Designing a minibinder for a cupin protein

The target is a cupin type-2 domain-containing protein from Actinomycetes, or possibly one domain of it.

Target sequence: MVVAVDADGKSFVASDETIPDTGCLWIDDPKTNQAWLDTIDAQRIFRPAQPPVGGAAWYLSELPARKGMQSDDNAAPGMDSRGFHVTKTVDFVFILRGTVLLDLDRDTVELNGGDAVVLQGANHAWRNPTDGPARLLDVLMSRSK

The 92-residue starting binder: SQEEFTEIVQELARLVVKNNLAKDMRKIFDEFYDLQRNGELTPKKVEKGMKKLYKKLSKSKNKEIRNLMKELYKMVKKDPKGFMKLFAPPPF

Co-folded model of the target and the binder:
């Protein structure tokens, strides 16, 4: 659901759509001026995997059951064969359901449903050692430069 | 590059919405997202879909749409595998 403000300064529901089980929920782009319908309809066509410069992106993610450290070949750019990666973002991560392992350079941390994590440009990887999927809510805030 | 693809696609999406062509672009991109989720998206399929979109949008009265679509289609033909990555799940 997207709430907007009309020309009279009144709040209203601008969009209410069913989203996929996983994927990008919303992109905040500071370069977009407010034609709310155009912005909503454009994001229904294409939602980038990274936030725009100075913006933010909101994702609903799933980590499959028994996801180990070895990712397949050639994960996203900047990700190593173990799944470790860094982005120019501050990531606010909330575990909606399940259990995950967060691998850092110096630590490994178990996280459960209800736990929150802030990643500040940190090299990390995710694993799921359980028999059920884990679901995460991720907000990535761009750090310009 | 992924950044160049992203910028052109975002601008094209905004322009097609303003010019009542969103349905044509969304139909093709929804197929790409569906195929990606099923592990069935290929460089050949993105090229084919983008050829269809190019044919449709080349008839637009809007010069910016025609120019962006021509540039995007040229980039996709040069690097269809890189374009395909736009539809992958975001890393976290």
């Amino acid at each position: 659901m997207v709430v907007a403000v009309d020309a009279d300064g009144k709040s209203f529901v601008a969009s209410d759509e069913t989203i996929p089980d996983t994927g990008c929920l919303w992109i905040d782009d500071p370069k977009t001026n407010q034609a709310w319908l155009d912005t909503i309809d454009a994001q229904r066509i294409f939602r980038p995997a990274q936030p725009p410069v100075g913006g933010a992106a909101w994702y609903l993610s799933e980590l499959p059951a028994r996801k180990g450290m070895q990712s397949d070949d050639n994960a996203a750019p900047g990700m190593d064969s173990r799944g470790f990666h860094v982005t120019k973002t501050v990531d606010f991560v909330f575990i909606l359901r399940g259990t995950v392992l967060l691998d850092l350079d110096r630590d490994t941390v178990e996280l459960n449903g209800g736990d929150a994590v802030v990643l500040q440009g940190a090299n990390h990887a995710w694993r799921n050692p359980t028999d059920g999927p884990a679901r995460l809510l991720d907000v990535l805030m761009s750090r310009s430069k | 590059s992924q950044e160049e693809f992203t910028e052109i696609v975002q601008e094209l999406a905004r322009l097609v919405v303003k010019n009542n062509l969103a349905k044509d672009m969304r139909k093709i991109f929804d197929e790409f997202y569906d195929l990606q989720r099923n592990g069935e998206l290929t460089p050949k399929k993105v090229e084919k879909g983008m050829k269809k979109l190019y044919k449709k949008l080349s008839k637009s009265k809007n010069k910016e749409i025609r120019n962006l679509m021509k540039e995007l289609y040229k980039m996709v033909k040069k690097d269809p595998k890189g374009f395909m990555k736009l539809f992958a799940p975001p890393p976290f």

The site includes a hydrophobic patch around target Ile45 and Phe46, which the binder's helices cover, and a region around target His85 and Trp126, which receives its tail. All structures here are predicted, and every verdict on binding comes from computation rather than experiment. Mutations are always in the binder.

1. What happens with arginine in place of Gln10 and lysines in place of Arg26 and Asn38? Result: the variant scores level with the start, which stays. Arg10 forms a salt bridge with target Asp29 and trades target Pro48 for Ile27, while Lys26 avoids the like charge of target Arg44. Lys38 makes no steady contact. These attractive-looking changes bring no net gain.

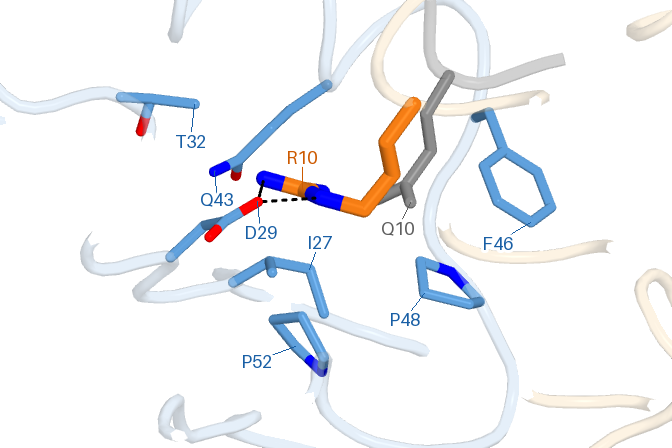
Arginine in place of Gln10 near target Ile27, Asp29 and Phe46, with the old side chain gray, the new one orange and target residues blue. Dashes in these pictures mark polar contacts in a single prediction; the text counts only contacts that most of the models share.

2. What about lysine in place of Arg26, tyrosine in place of Asp30 and alanine in place of Phe92? Result: this is expected to be a weaker binder. Ala92 keeps the backbone hydrogen bonds but loses packing against target Ser61, Leu63, Leu136 and Asp138. That may outweigh Tyr30's contact with target Arg44.

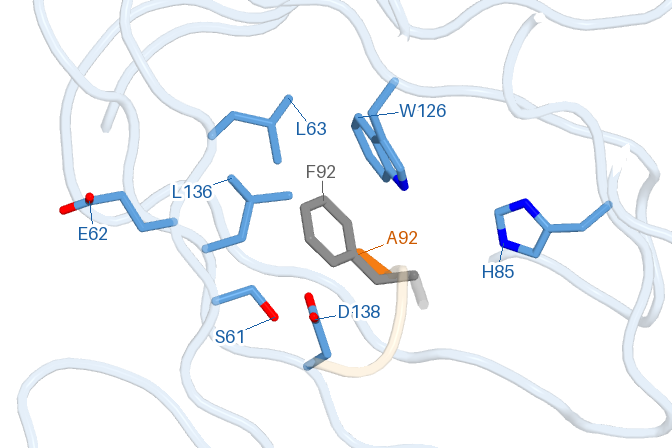
Alanine in place of Phe92, near target Leu63, Trp126 and Leu136.

3. How do tyrosine in place of Phe29 and histidine in place of Tyr33 fare? Result: the design scores far below the start, with no reliable placement on the target. Phe29 ordinarily lies against target Ile45 and Phe46, and Tyr33 hydrogen-bonds to the backbone of target Arg47. Burying a hydroxyl or losing that bond could be responsible.

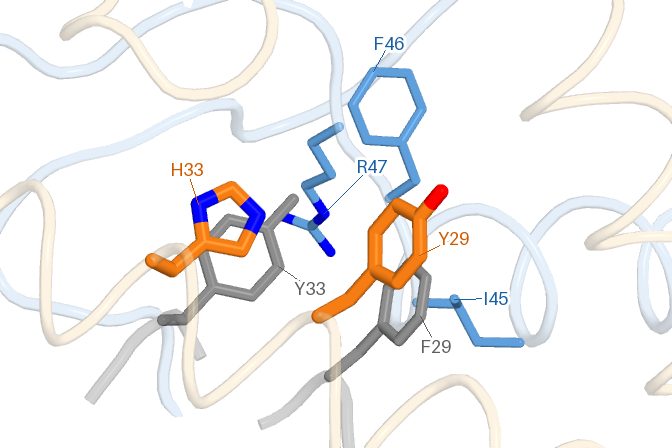
Tyrosine in place of Phe29 and histidine in place of Tyr33, with target Ile45, Phe46 and Arg47.

4. What follows from glycine in place of Ala13, isoleucine in place of Met25 and lysine in place of Phe87? Result: the combination is predicted to destabilize the complex greatly, leaving the binder's position uncertain. All three original residues lie by the target's hydrophobic patch. Glycine may loosen the helix, and lysine may bring charge into a greasy spot.

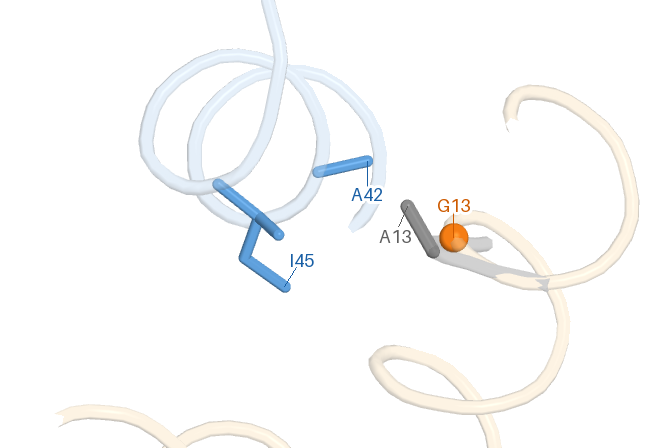
Glycine in place of Ala13, overlaid on the earlier pose beside target Ala42 and Ile45.

5. What about glutamine in place of Arg14 and isoleucines in place of Pro91 and Phe92? Result: the modelled interface improves, making this the best design so far. Gln14 meets target Gln34, and Ile91 meets target Ala76. Ile92 rests against target Met69, Asp138 and Leu140 with its backbone bonds intact. The tail may fit better, though no mutation is tested alone.

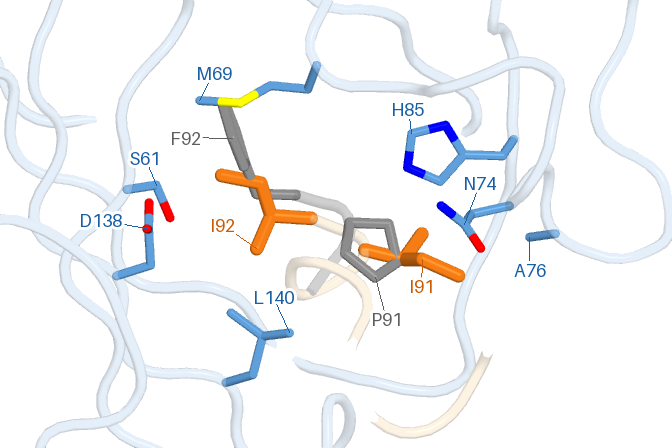
Isoleucines in place of Pro91 and Phe92, near target Met69, Ala76 and Leu140.

6. Do leucine in place of Val9 and methionine in place of Leu86 matter? Result: the modelled interface is essentially unchanged, and neither is kept. Both positions still touch target Phe46, which seems to tolerate these hydrophobic exchanges.

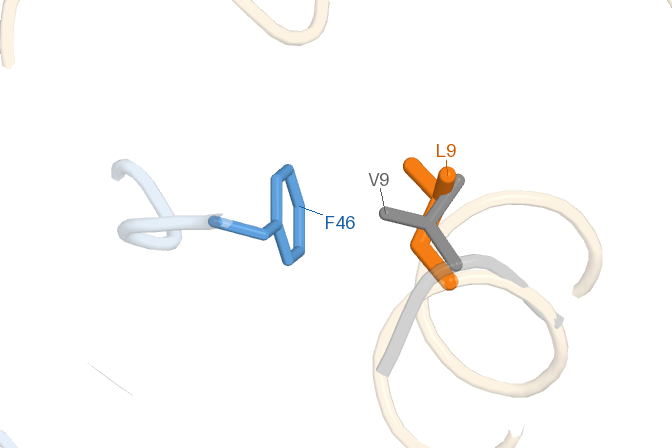
Leucine in place of Val9, beside target Phe46.

7. How do leucine in place of Phe5 and tryptophan in place of Gln10 fare? Result: this is expected to be a stronger binder, and both carry forward. Where Gln10 touches only target Phe46, Trp10 also reaches target Ile27, Thr39, Ala42, Gln43 and Pro48 and hydrogen-bonds to Asp29. Its broad ring and NH group probably explain the gain, since position 5 has no steady contact either way.

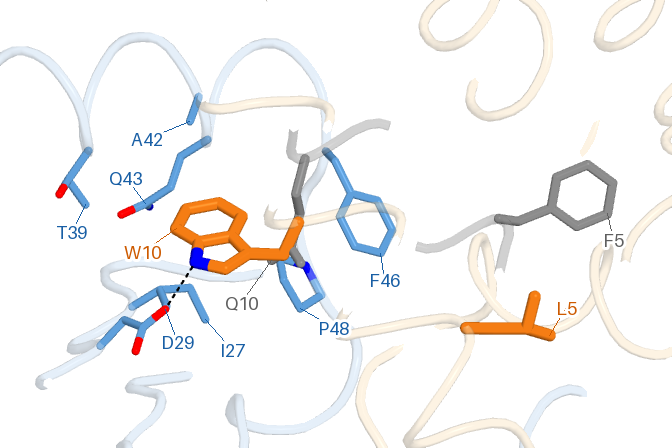
Tryptophan in place of Gln10 and leucine in place of Phe5, with target Ile27, Asp29 and Phe46.

8. What comes of glutamines in place of Glu3 and Arg26, with serine in place of Pro90? Result: the variant scores about level with the best design so far and is set aside. Gln3 exchanges a hydrogen bond to target Ser144 for contact with Val53, Gln26 removes a like charge beside target Arg44, and Ser90 keeps proline's partners.

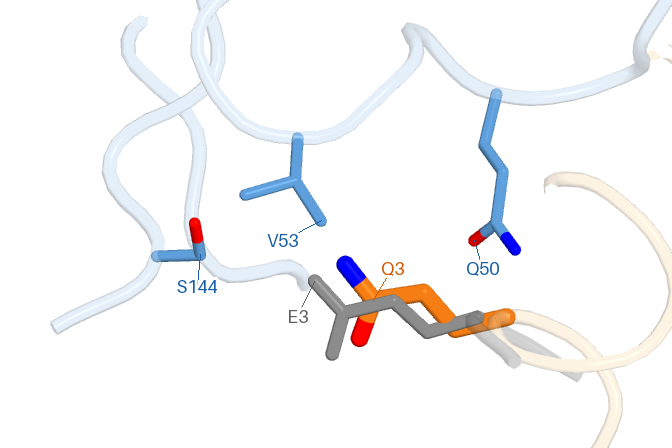
Glutamine in place of Glu3, near target Val53 and Ser144.

9. What about leucine in place of Glu7, threonine in place of Gln14 and tyrosine in place of Ala88? Result: the modelled interface deteriorates. Leu7 cannot keep the salt bridge to target Lys31 or the hydrogen bond to target Val53's backbone. Thr14 meets target Thr32, while Tyr88 loses target Ala75. This step cannot separate the costs.

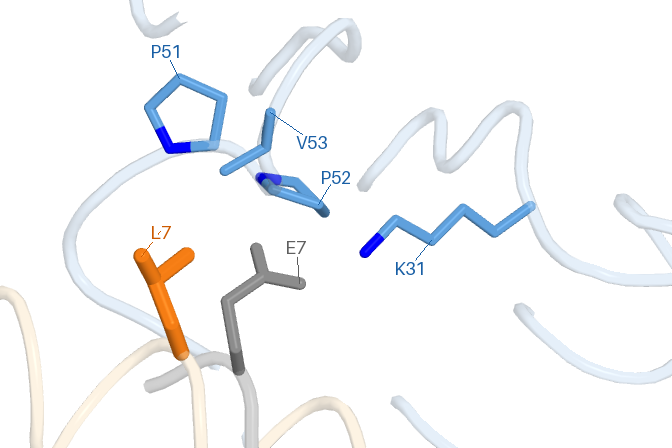
Leucine in place of Glu7, near target Lys31, Pro52 and Val53.

10. What happens with isoleucine in place of Val16, leucine in place of Tyr33 and arginine in place of Ile92? Result: a much weaker binder is expected. Leu33 loses target Phe46 and Arg47. Arg92 bonds to target Ala49 but gives up backbone bonds to target His85 and His124. Either loss could matter, whereas position 16 only grazes the target.

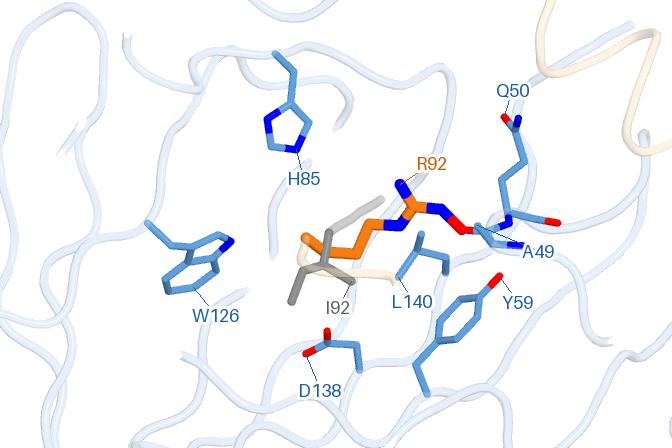
Arginine in place of Ile92, near target Ala49, His85 and Trp126.

11. How does leucine in place of Glu7 fare alongside glutamine in place of Arg26 and threonine in place of Asp30? Result: predicted binding holds steady, and nothing is adopted. Gln26 touches target Ile45, while Leu7 and Thr30 make no lasting contact. Glu7's salt bridge thus looks dispensable here, so its loss alone may not explain step 9.

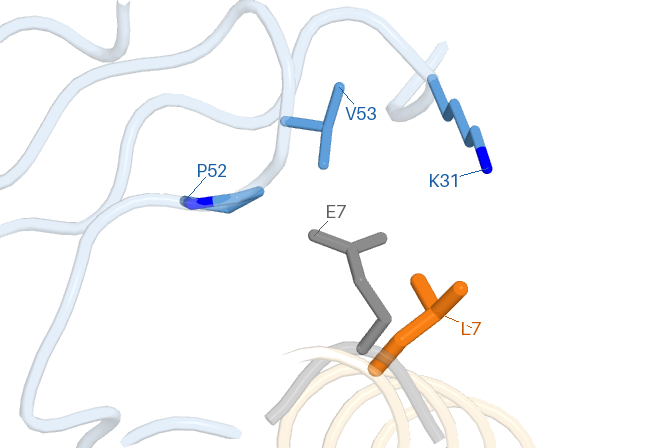
Leucine in place of Glu7, with target Lys31 and Val53.

12. What follows from tyrosine in place of Ala13 and methionine in place of Tyr33? Result: the variant scores far below the best design so far and has no dependable docking position. Ala13 sits against target Ile45, probably with little room for a ring, and methionine lacks Tyr33's hydrogen-bonding hydroxyl.

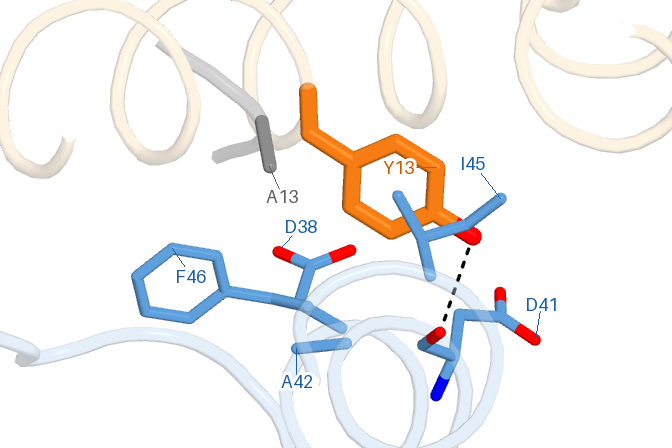
Tyrosine in place of Ala13, with target Ala42, Ile45 and Phe46.

13. What about alanine in place of Tyr33, arginine in place of Lys85 and asparagine in place of Pro90? Result: these are predicted to destabilize the complex. Arg85 touches target Pro77 and Asn90 hydrogen-bonds to target Ser61, but that apparently cannot offset Ala33's loss of target Phe46 and Arg47.

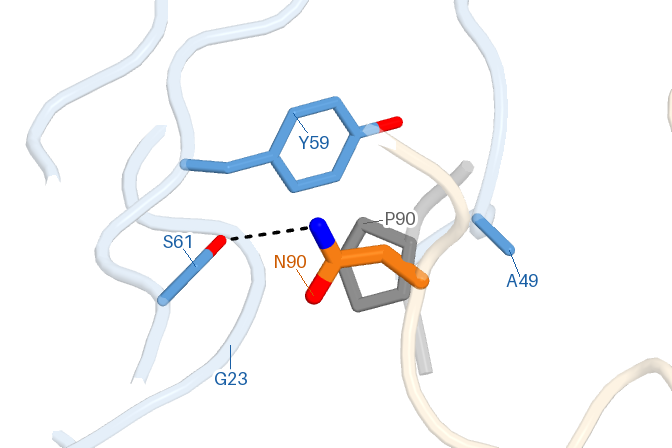
Asparagine in place of Pro90, near target Ala49, Tyr59 and Ser61.

14. What comes of glutamine in place of Met25, serine in place of Ala88 and alanine in place of Ile92? Result: the design scores about the same and is not kept. Gln25 still touches target Ile45, though Ser88 loses target Ala75. Ala92 retains its bonds to target His85, His124 and Trp126, suggesting that backbone matters more than bulk in this version of the tail.

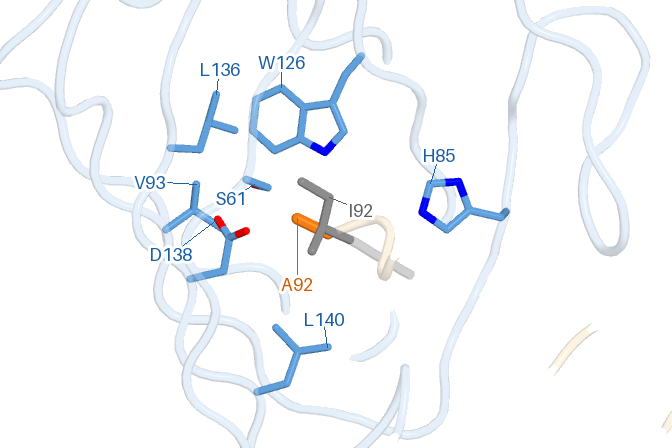
Alanine in place of Ile92, near target His85, Trp126 and Asp138.

15. How do histidine in place of Glu3, methionine in place of Ile91 and tyrosine in place of Ile92 fare? Result: the modelled interface deteriorates. His3 loses the bond to target Ser144, and Met91 lets go of target Ala49 and Ala76. Tyr92 lies against target Trp126 without the former backbone bonds, so the tail may be unseated.

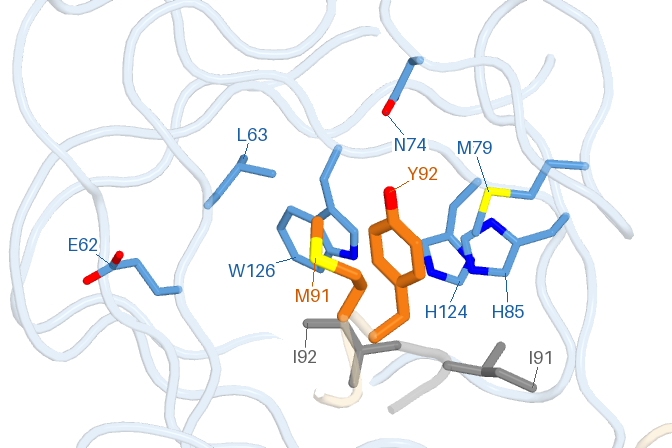
Methionine in place of Ile91 and tyrosine in place of Ile92, near target His85, His124 and Trp126.

16. What happens with threonine in place of Val9, phenylalanine in place of Gln14 and tyrosine in place of Ala88? Result: the trio is predicted to stabilize the complex and carries forward. Phe14 covers target Thr32, Ala35 and Asp38, where glutamine only skims the surface. Thr9 keeps target Phe46 and Tyr88 hardly engages, so Phe14's ring is the likeliest contributor.

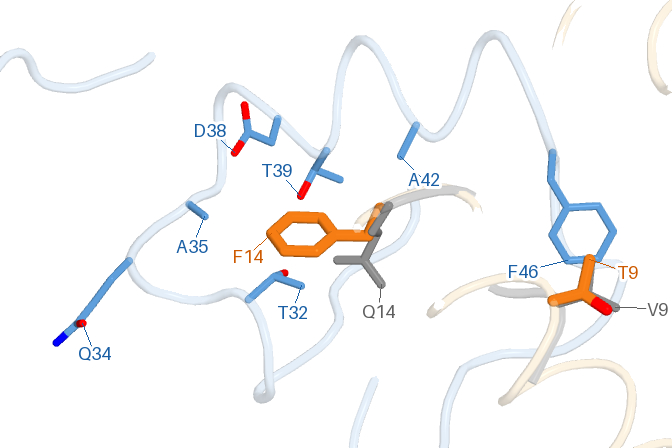
Phenylalanine in place of Gln14 and threonine in place of Val9, near target Thr32, Ala35, Asp38 and Phe46.

17. What about isoleucine in place of Val17 and phenylalanine in place of Leu86? Result: the variant scores below the best design so far. Ile17 trades target Asp38 for Ile45, and Phe86 stays on target Phe46. Binder Ala13 and Trp10 lose target Ile45 and Phe46 respectively, perhaps crowded out by the added bulk.

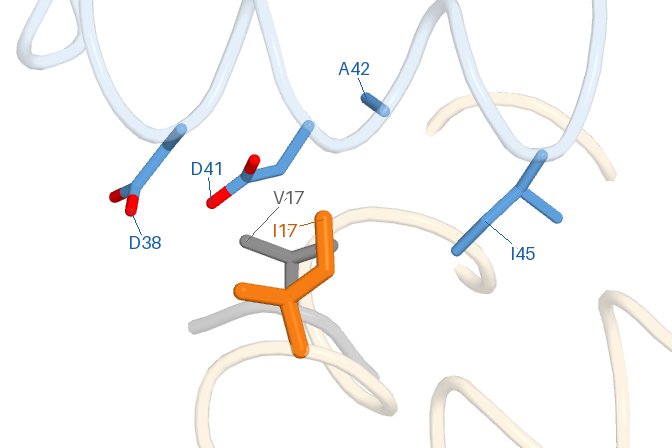
Isoleucine in place of Val17, near target Asp38, Ala42 and Ile45.

The best design overall comes from step 16 and includes the mutations of steps 5 and 7. It scores far above the start, with a confidently predicted interface.

Final sequence: SQEELTEITWELAFLVVKNNLAKDMRKIFDEFYDLQRNGELTPKKVEKGMKKLYKKLSKSKNKEIRNLMKELYKMVKKDPKGFMKLFYPPII

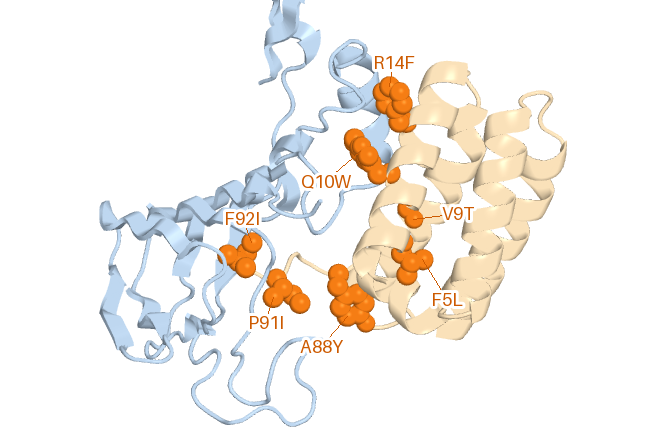
The final complex, with the target pale blue, the binder pale orange and side chains that differ from the start as orange spheres.

For this target, the predictions favor large aromatics on the binder's first helix: tryptophan at 10, spanning the surface by target Phe46 and bonding to Asp29, and phenylalanine at 14. Around target Ile45 and Phe46, they favor keeping the binder's small Ala13 and aromatic Phe29 and Tyr33, with moderately sized Val17 and Leu86 nearby. In the tail, isoleucines suit 91 and 92, with the backbone of 92 bonded to target His85, His124 and Trp126.

Although mutations always come in groups, the predictions argue against replacing Tyr33, putting glycine or tyrosine at 13, enlarging 17 and 86 together, or ending the chain in arginine or tyrosine.